Scientist: The target is a DUF4189 domain-containing protein from Stenotrophomonas, with this sequence: MPTGKWETRWGALAQDADHQVGQNLAIGVAEVKKSKREARSLALSECQRMGGQKCKVILEYHNQCAALAGPVIGSVPLADVTTVAYRSPNEEDAKAESVRRCESEGKGRSCTVIYSACSMSEFKPFR

The starting design is a 76-residue minibinder: DREFERFVKEFVKRYRKFEKRVESASSKTRMQVYGITANAFHRIRKARRSGSRSERRSMRGELRRVLREIRRVLSQ

The predicted pose of the binder on its target:
């Protein structure tokens, strides 16, 4: 009969704090990592690989979900890269709240979910 | 410039066709497409508003490269 234990899983989001208009928006993400350090490190390295000049972790979470929202006009992304991240035990709640907060950042601002993920604890059976 | 607007219209048409694939793609892939297209649309608006004829002509090559990049990301 297998036995085991639940292990914590981490995620992180990183974004280029030095993003300039005319450059691709550099965002790095990590999900389902065994430690906070690993999640942060991967998110930062992925952001750098995307061309980020000054990548910083904007959100880290464990045993929860996260979402990132950003502005659009219709379905077209805006160059204004003010994004909003939110974490919640429920992925749909993270999505909804990230959009709500993103849209509250300015008049007539419309936002969409640009990323979401869950990093929930995992059952690890003993050998 | 009529030729410039033709290139932009074709780019938007092709971008719209990617939307279905983007919606069904992984969250990471959708994020990457967002970053690429935000820059592209910004450059289009800038070139339309204040670009020289030379700047507008060079945009054709840039938009084609963006579409190739989007296609590449959607295929990973």
């Amino acid at each position: 009969m297998p036995t085991g234990k639940w292990e914590t899983r981490w995620g992180a989001l990183a974004q280029d704090a030095d993003h300039q208009v005319g450059q691709n928006l550099a965002i790095g993400v990590a999900e389902v990592k065994k430690s906070k350090r690993e999640a942060r490190s991967l998110a930062l390295s992925e952001c750098q690989r995307m061309g980020g000049q000054k990548c910083k972790v904007i959100l880290e979470y464990h045993n929860q979900c996260a979402a990132l929202a950003g502005p659009v006009i219709g379905s077209v992304p805006l160059a204004d890269v003010t994004t909003v991240a939110y974490r919640s035990p429920n992925e749909e709640d993270a999505k909804a709240e990230s959009v709500r907060r993103c849209e509250s950042e300015g008049k007539g601002r419309s936002c969409t979910v640009i990323y979401s993920a869950c990093s929930m604890s995992e059952f690890k059976p003993f050998r | 410039d009529r030729e410039f607007e033709r290139f932009v219209k074709e780019f938007v048409k092709r971008y719209r066709k990617f939307e279905k694939r983007v919606e069904s793609a992984s969250s990471k892939t959708r994020m990457q497409v967002y970053g690429i297209t935000a820059n592209a649309f910004h450059r289009i608006r800038k070139a339309r508003r204040s670009g020289s004829r030379s700047e507008r002509r060079s945009m054709r090559g840039e938009l084609r490269r963006v579409l190739r990049e989007i296609r590449r990301v959607l295929s990973q």

Where does it sit?

Colleague: Its second helix lies across the target's strand residues I27, V29, I114 and Y115, and reaches the target's loops around V21 to L25 and V76 to A79. Its first helix hydrogen bonds to the target's S75. The structures are predicted and every outcome is computed from them, so nothing here is measured.

Scientist: With the starting design as the baseline, the first trial mutates the binder's second helix: S27D/Y34F. What happens?

Colleague: The predicted effect is strongly negative. S27 hydrogen bonds to the target's S116 backbone, while Y34 nestles among the target's L25, G70, P77 and I114 and bonds to its P71 backbone. The variant adds a charge and removes the tyrosine hydroxyl, but it cannot be placed reliably, so neither mutation can be singled out.

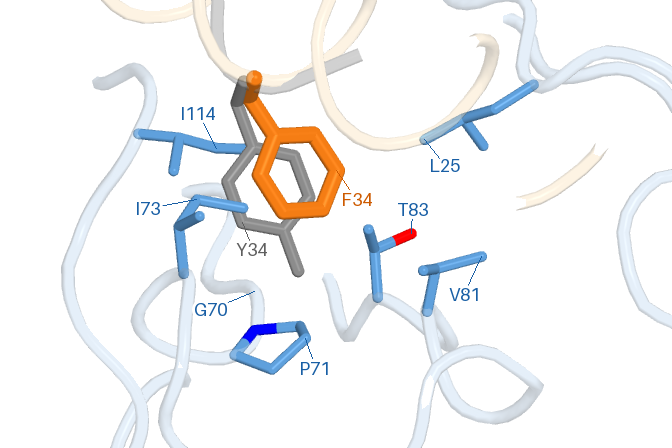
Y34F near the target's L25, P71 and I114, with the old side chain gray, the new one orange and target residues blue. Only one of the repeated predictions is pictured each time, with dashes for its possible hydrogen bonds; the discussion ignores those that don't recur across predictions.

Scientist: What about Y15I/E19K/T37I/A38S?

Colleague: It is predicted to bind more weakly. Y15 and E19 both hydrogen bond to the target's S75, and their replacements make no lasting contact. T37 and A38 rest against the target's P77, whereas I37 moves to its I73 and S38 only grazes the surface. The grip on that loop seems to loosen.

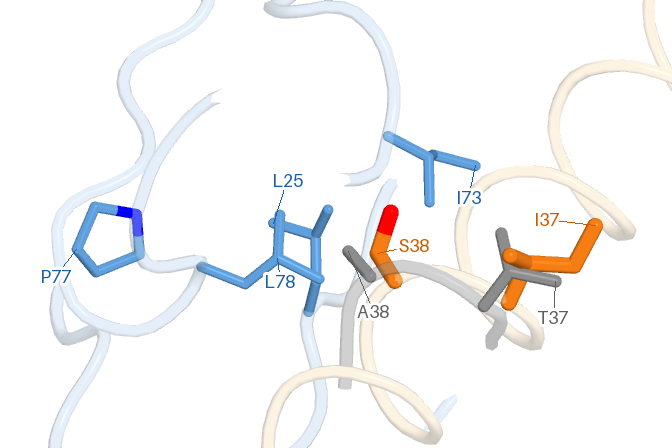
A38S and T37I with the target's L25, I73, P77 and L78.

Scientist: And F41M/H42S, farther along the second helix?

Colleague: That is predicted to be neutral, so the baseline stays. M41 largely gives up the phenylalanine's contact with the target's V76. S42 trades packing against the target's V21 and A79 for hydrogen bonds to its G22 and Q23 backbone. The gains and losses may cancel.

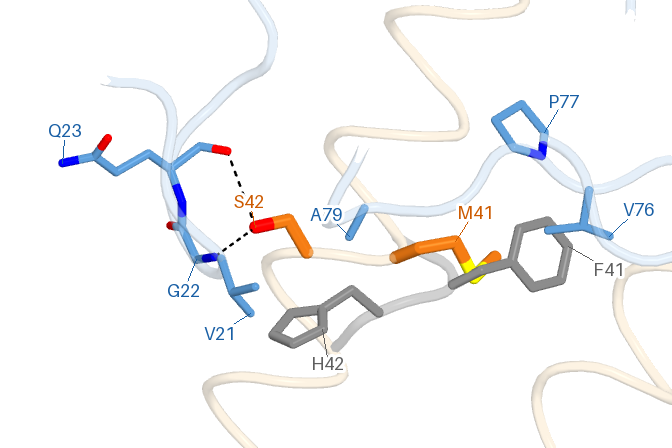
H42S and F41M with the target's V21, G22, Q23 and V76.

Scientist: How does R16W/M31F/Y34F/F41H fare?

Colleague: It comes out far behind in the prediction, with no dependable binding mode. R16 can no longer offer its hydrogen bond to the target's S75, and a rigid ring replaces the flexible M31 that fits against the target's I27, V29 and Y115. Y34F appears again, but the cause could lie with any of these mutations.

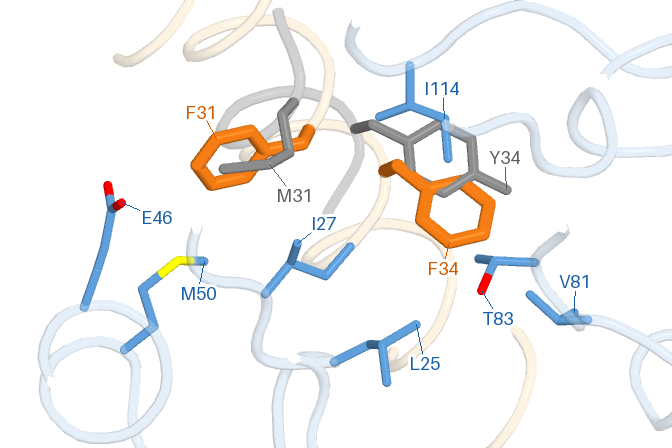
Y34F and M31F with the target's L25, I27 and I114.

Scientist: What does M31F/N39E do?

Colleague: It is predicted to be highly deleterious, and again the placement is uncertain. N39 hydrogen bonds to the target's N24 and Q23 backbone, and glutamate lacks its donor group. Phenylalanine at 31 may also fit the strands poorly, though it is never tested alone.

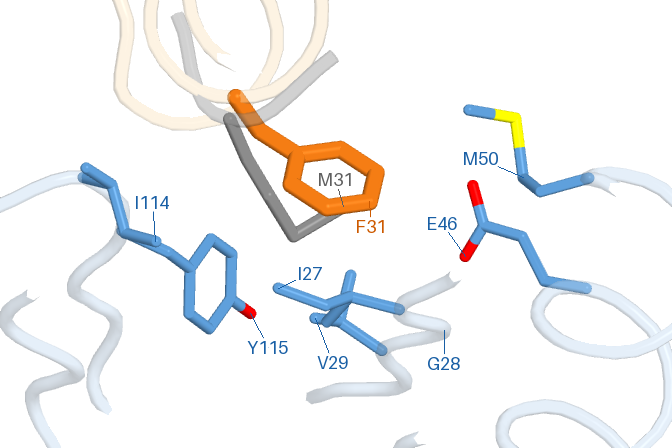
M31F with the target's I27, V29, I114 and Y115.

Scientist: Next is K28R/Q32R, early in the second helix.

Colleague: The predicted effect is positive, and this becomes the baseline. K28 lies against the target's V29 and forms a salt bridge with its E46. R28 keeps both, and its broad guanidinium group suits the added salt bridge to the target's E31 and hydrogen bond to the V29 backbone. Position 32 only brushes the target either way, so R28 is the likelier contributor.

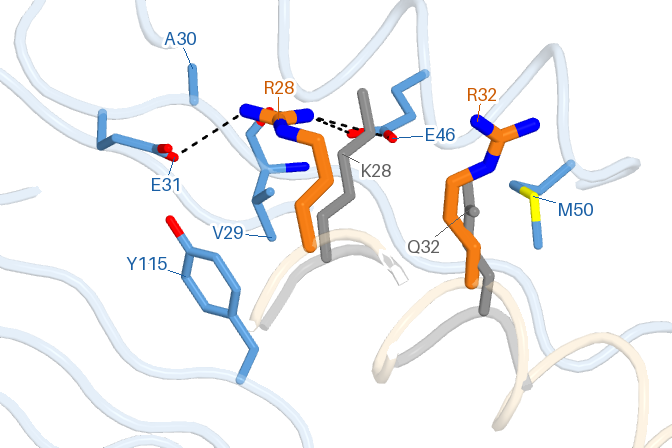
K28R and Q32R with the target's V29, E31, E46 and M50.

Scientist: From there, what about S27A/R28I/N39H/H42S?

Colleague: It comes out behind in the prediction. I28 cannot pair with the target's glutamates, and A27 and H39 lose hydrogen bonds to the target's S116 and L25 backbone, respectively. S42 finds a bond to the target's G22 backbone, which apparently does not make up the difference.

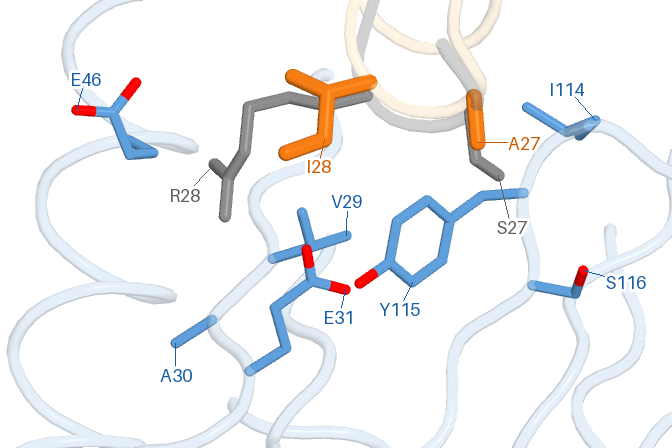
R28I and S27A with the target's V29, E31, E46 and S116.

Scientist: And M31N/Y34V?

Colleague: That is predicted to bind far more weakly, and no trustworthy complex emerges. In the baseline, M31 and Y34 cover a hydrophobic patch that includes the target's L25, I27, V29 and I114. A polar asparagine and a short valine probably cover it poorly.

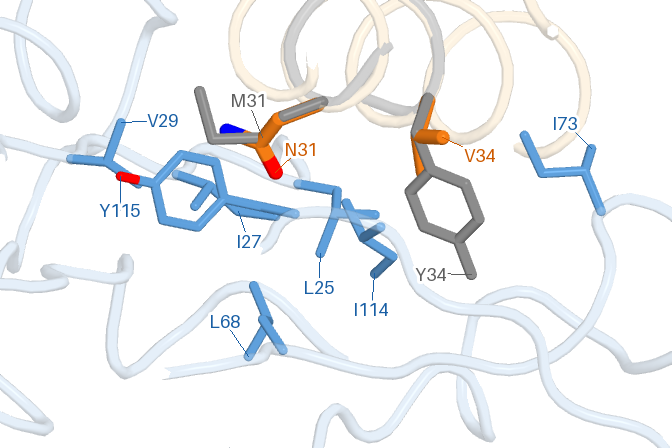
Y34V and M31N, laid onto the earlier design's pose, with the target's L25, I27, V29 and I114.

Scientist: What happens with Y34L/R45L?

Colleague: The predicted effect is strongly negative, with the binder's position unresolved. R45 only skims the target's P77, so suspicion falls on Y34L. Leucine is hydrophobic, but lacks the flat ring and reach that take tyrosine to the target's G70 and P71.

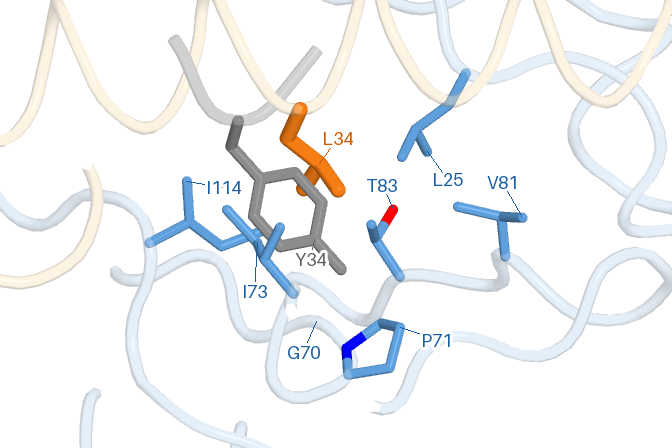
Y34L with the target's L25, G70, P71 and I114.

Scientist: How about M31L/H42F?

Colleague: The prediction is essentially unchanged, and the baseline stays. L31 touches the same target residues as methionine, I27, V29, I114 and Y115, with a backbone hydrogen bond to I114. Position 42 moves from the target's L78 to its G22 and Q23. Both positions appear to allow some variation.

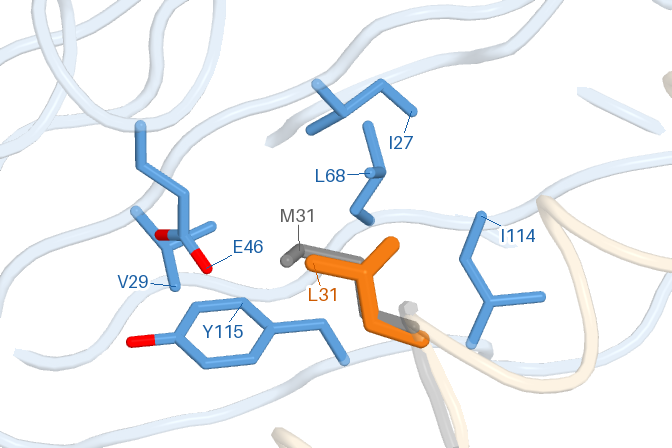
M31L with the target's I27, V29, I114 and Y115.

Scientist: Then there is M31A/Y34W/R53S/S75D.

Colleague: It is predicted to be highly deleterious. A31 hardly reaches the strands, while W34 keeps contact with the target's G70 and I114 but loses L25 and the hydrogen bond to P71, and the binder shifts. The binder's positions 53 and 75, on its third helix, make no stable contact before or after, so the second helix is the likelier source.

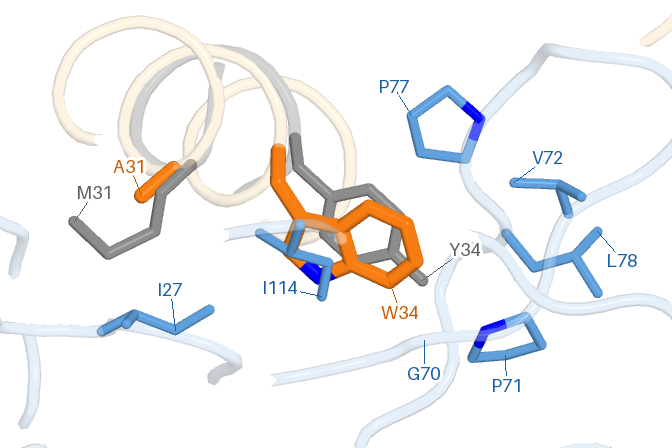
Y34W and M31A with the target's I27, G70, P71 and I114.

Scientist: What does E19L/M31I/F41T/H42Q give?

Colleague: It is predicted to bind more tightly and becomes the baseline. E19 has no stable partner by this stage, whereas L19 rests against the target's S75. I31 still covers the target's I27, V29 and Y115. T41 trades contact with the target's I73 for a hydrogen bond to its P77 backbone, and Q42 bonds to the target's H19 while touching V21 and A79. The binder's R16, G35 and N39 also gain bonds to the target's backbone, so the benefit may be shared.

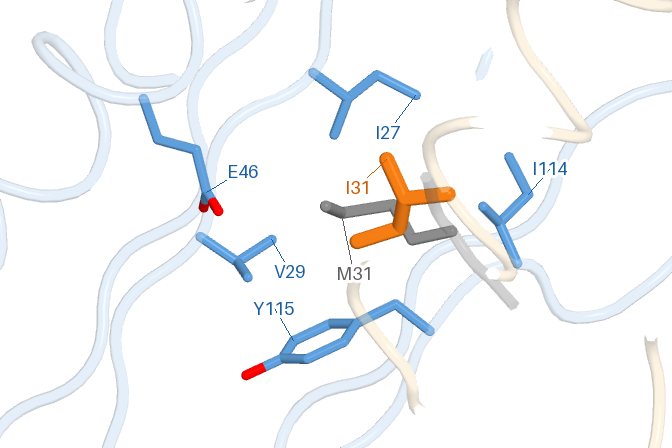
M31I with the target's I27, V29, I114 and Y115.

Scientist: On that baseline, how does R16Q/R28M do?

Colleague: The predicted effect is negative. Q16 loses the arginine's hydrogen bond to the target's G74 backbone. M28 is long but uncharged, and gives up the salt bridges to the target's E31 and E46 and the bond to V29. As with R28I, this suggests that the site favors a positive charge.

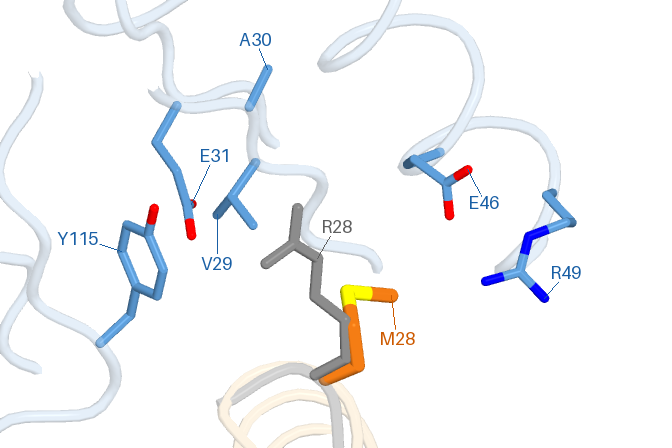
R28M with the target's V29, E31, E46 and R49.

Scientist: And L19Y/R32Y/N39Y/R43K?

Colleague: That comes out far behind in the prediction, and the binder changes position. Y39 still touches the target's G22, Q23 and N24, but without the asparagine's hydrogen bonds. Y19 leaves the target's S75, K43 slips from its G22, and Y32 stays against its M50. The binder's Y15 and Y34 both lose the target's P77, so the added rings may disturb the overall seating.

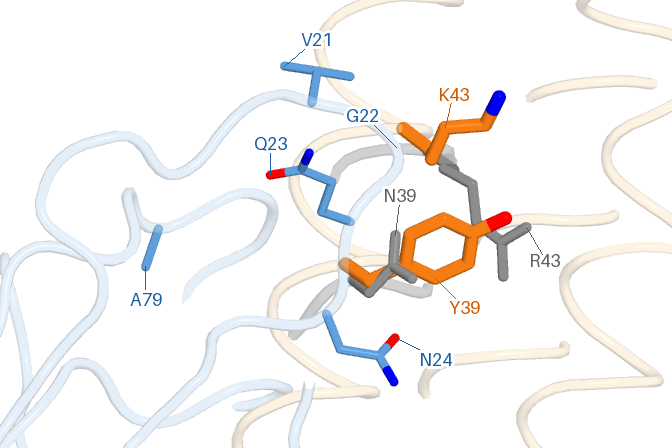
N39Y and R43K with the target's V21, G22, Q23 and N24.

Scientist: What about I36L/A38R?

Colleague: It is predicted to bind much more weakly. Position 36 is peripheral with either residue. A38 sits against the target's A79 with a backbone hydrogen bond, while R38 loses that bond and puts a charge among the target's nonpolar L25, L78 and A79, which is probably costly. The binder's G35 also loses its bond to the target's L25.

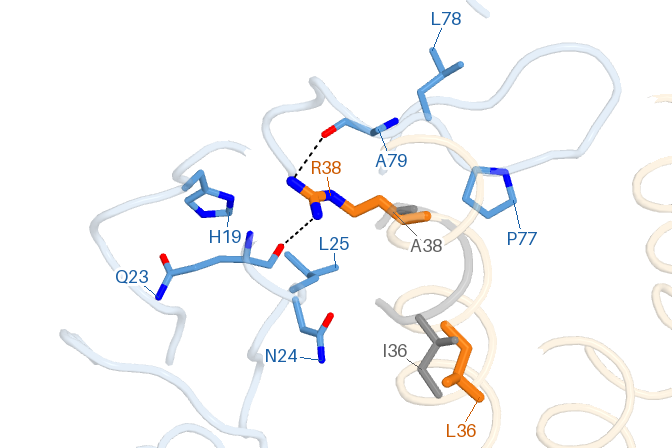
A38R and I36L with the target's N24, L25, L78 and A79.

Scientist: How does I31L/R32W/A38L/K46A fare?

Colleague: The predicted effect is strongly negative, and the contacts do not really explain why. L31 keeps the strand contacts, W32 stays on the target's M50, and the binder's K46 has little contact to lose. L38 gives up the backbone bond to the target's A79 but adds its L25, P77 and L78, while Q42 loses the target's V21.

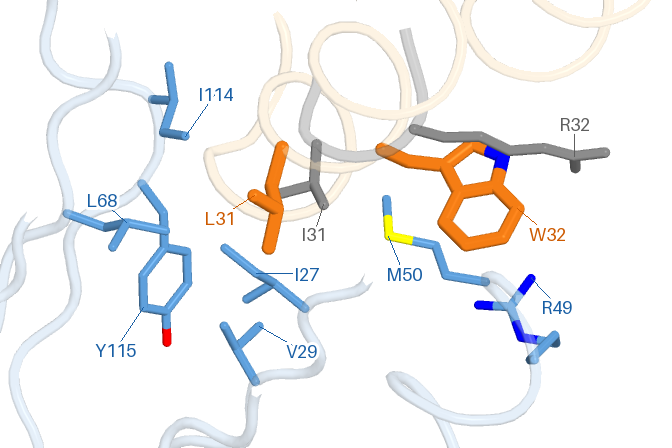
I31L and R32W with the target's I27, V29, M50 and I114.

Scientist: And Y15I/L19F/R30Q/I31M?

Colleague: It is predicted to be deleterious. I15 keeps the target's V76 but loses P77, and F19 moves from the target's S75 to P77. Position 30 stays marginal, and M31 covers the strands well. The binder's G35 and N39 lose bonds to the target's L25 and G22, though other bonds form, so the cause is unclear.

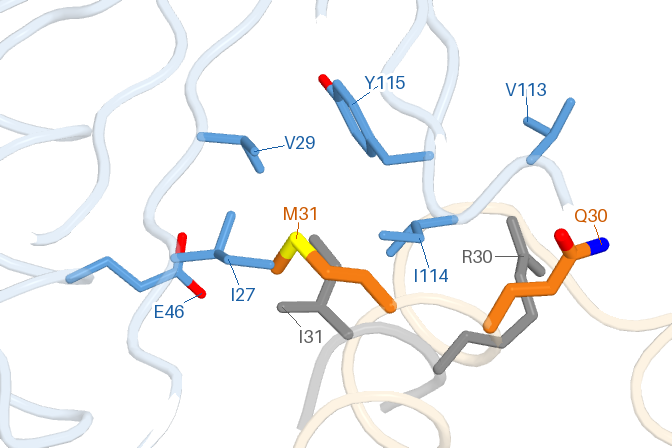
I31M and R30Q with the target's I27, V29, V113 and I114.

Scientist: What happens with A38I/T41M?

Colleague: It comes out ahead in the prediction and is carried forward. I38 fits against the target's L25 and P77, and M41 against its V76 and A79. This hydrophobic packing seems to outweigh the hydrogen bonds lost at binder positions 34, 38 and 41. Leucine at 38 appears in a far weaker prediction, so shape may matter, but the accompanying mutations differ.

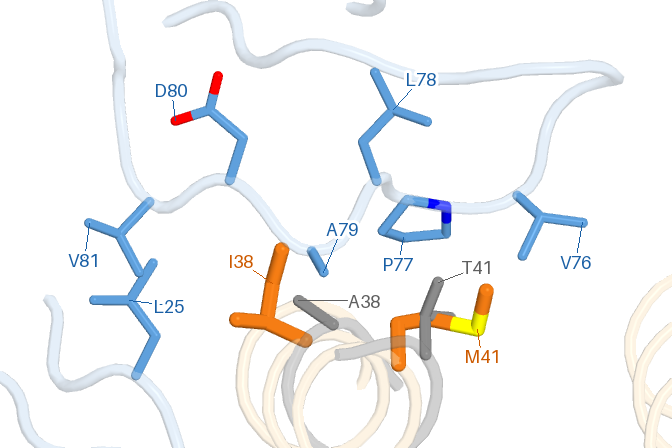
A38I and T41M with the target's L25, V76, P77 and A79.

Scientist: Which design is best overall?

Colleague: That last one, E19L/K28R/M31I/Q32R/A38I/F41M/H42Q relative to the start. It is predicted to bind far more tightly than the starting design, with a confidently modelled interface. Its sequence is: DREFERFVKEFVKRYRKFLKRVESASSRTRIRVYGITINAMQRIRKARRSGSRSERRSMRGELRRVLREIRRVLSQ

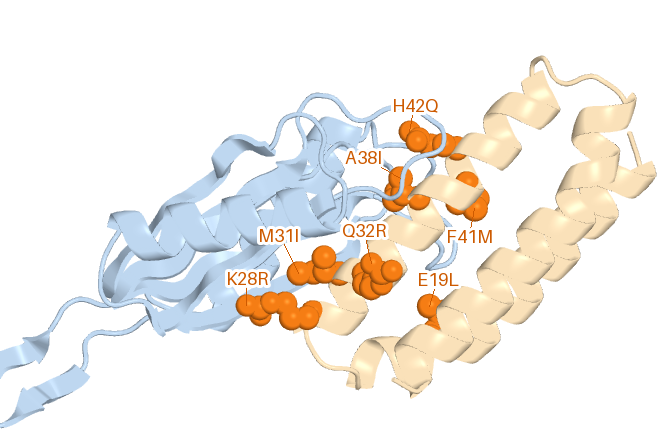
The final complex, with the target pale blue, the binder pale orange and side chains that differ from the start as orange spheres.

Scientist: So what does this target want from a binder?

Colleague: The predictions favor a helix with a hydrophobic middle and polar contacts on either side. Binder position 28 favors arginine, facing the target's E31 and E46. Position 31 accepts isoleucine, leucine or methionine against the target's I27, V29 and Y115. Position 34 favors tyrosine, probably for its overall fit, since the final design does without its hydrogen bond. Isoleucine at 38 with methionine at 41 suits the target's L25, V76, P77 and A79. Asparagine at 39 bonds to the target's G22 and N24, while 42 is more tolerant, with glutamine reaching the target's H19. The first helix supports the target's G74 to P77 loop through Y15, R16 and L19.

The predictions argue against removing the charge at 28, putting a small, polar or aromatic residue at 31, replacing Y34 or N39, and placing arginine at 38. Every trial combines mutations, so these preferences remain inferences.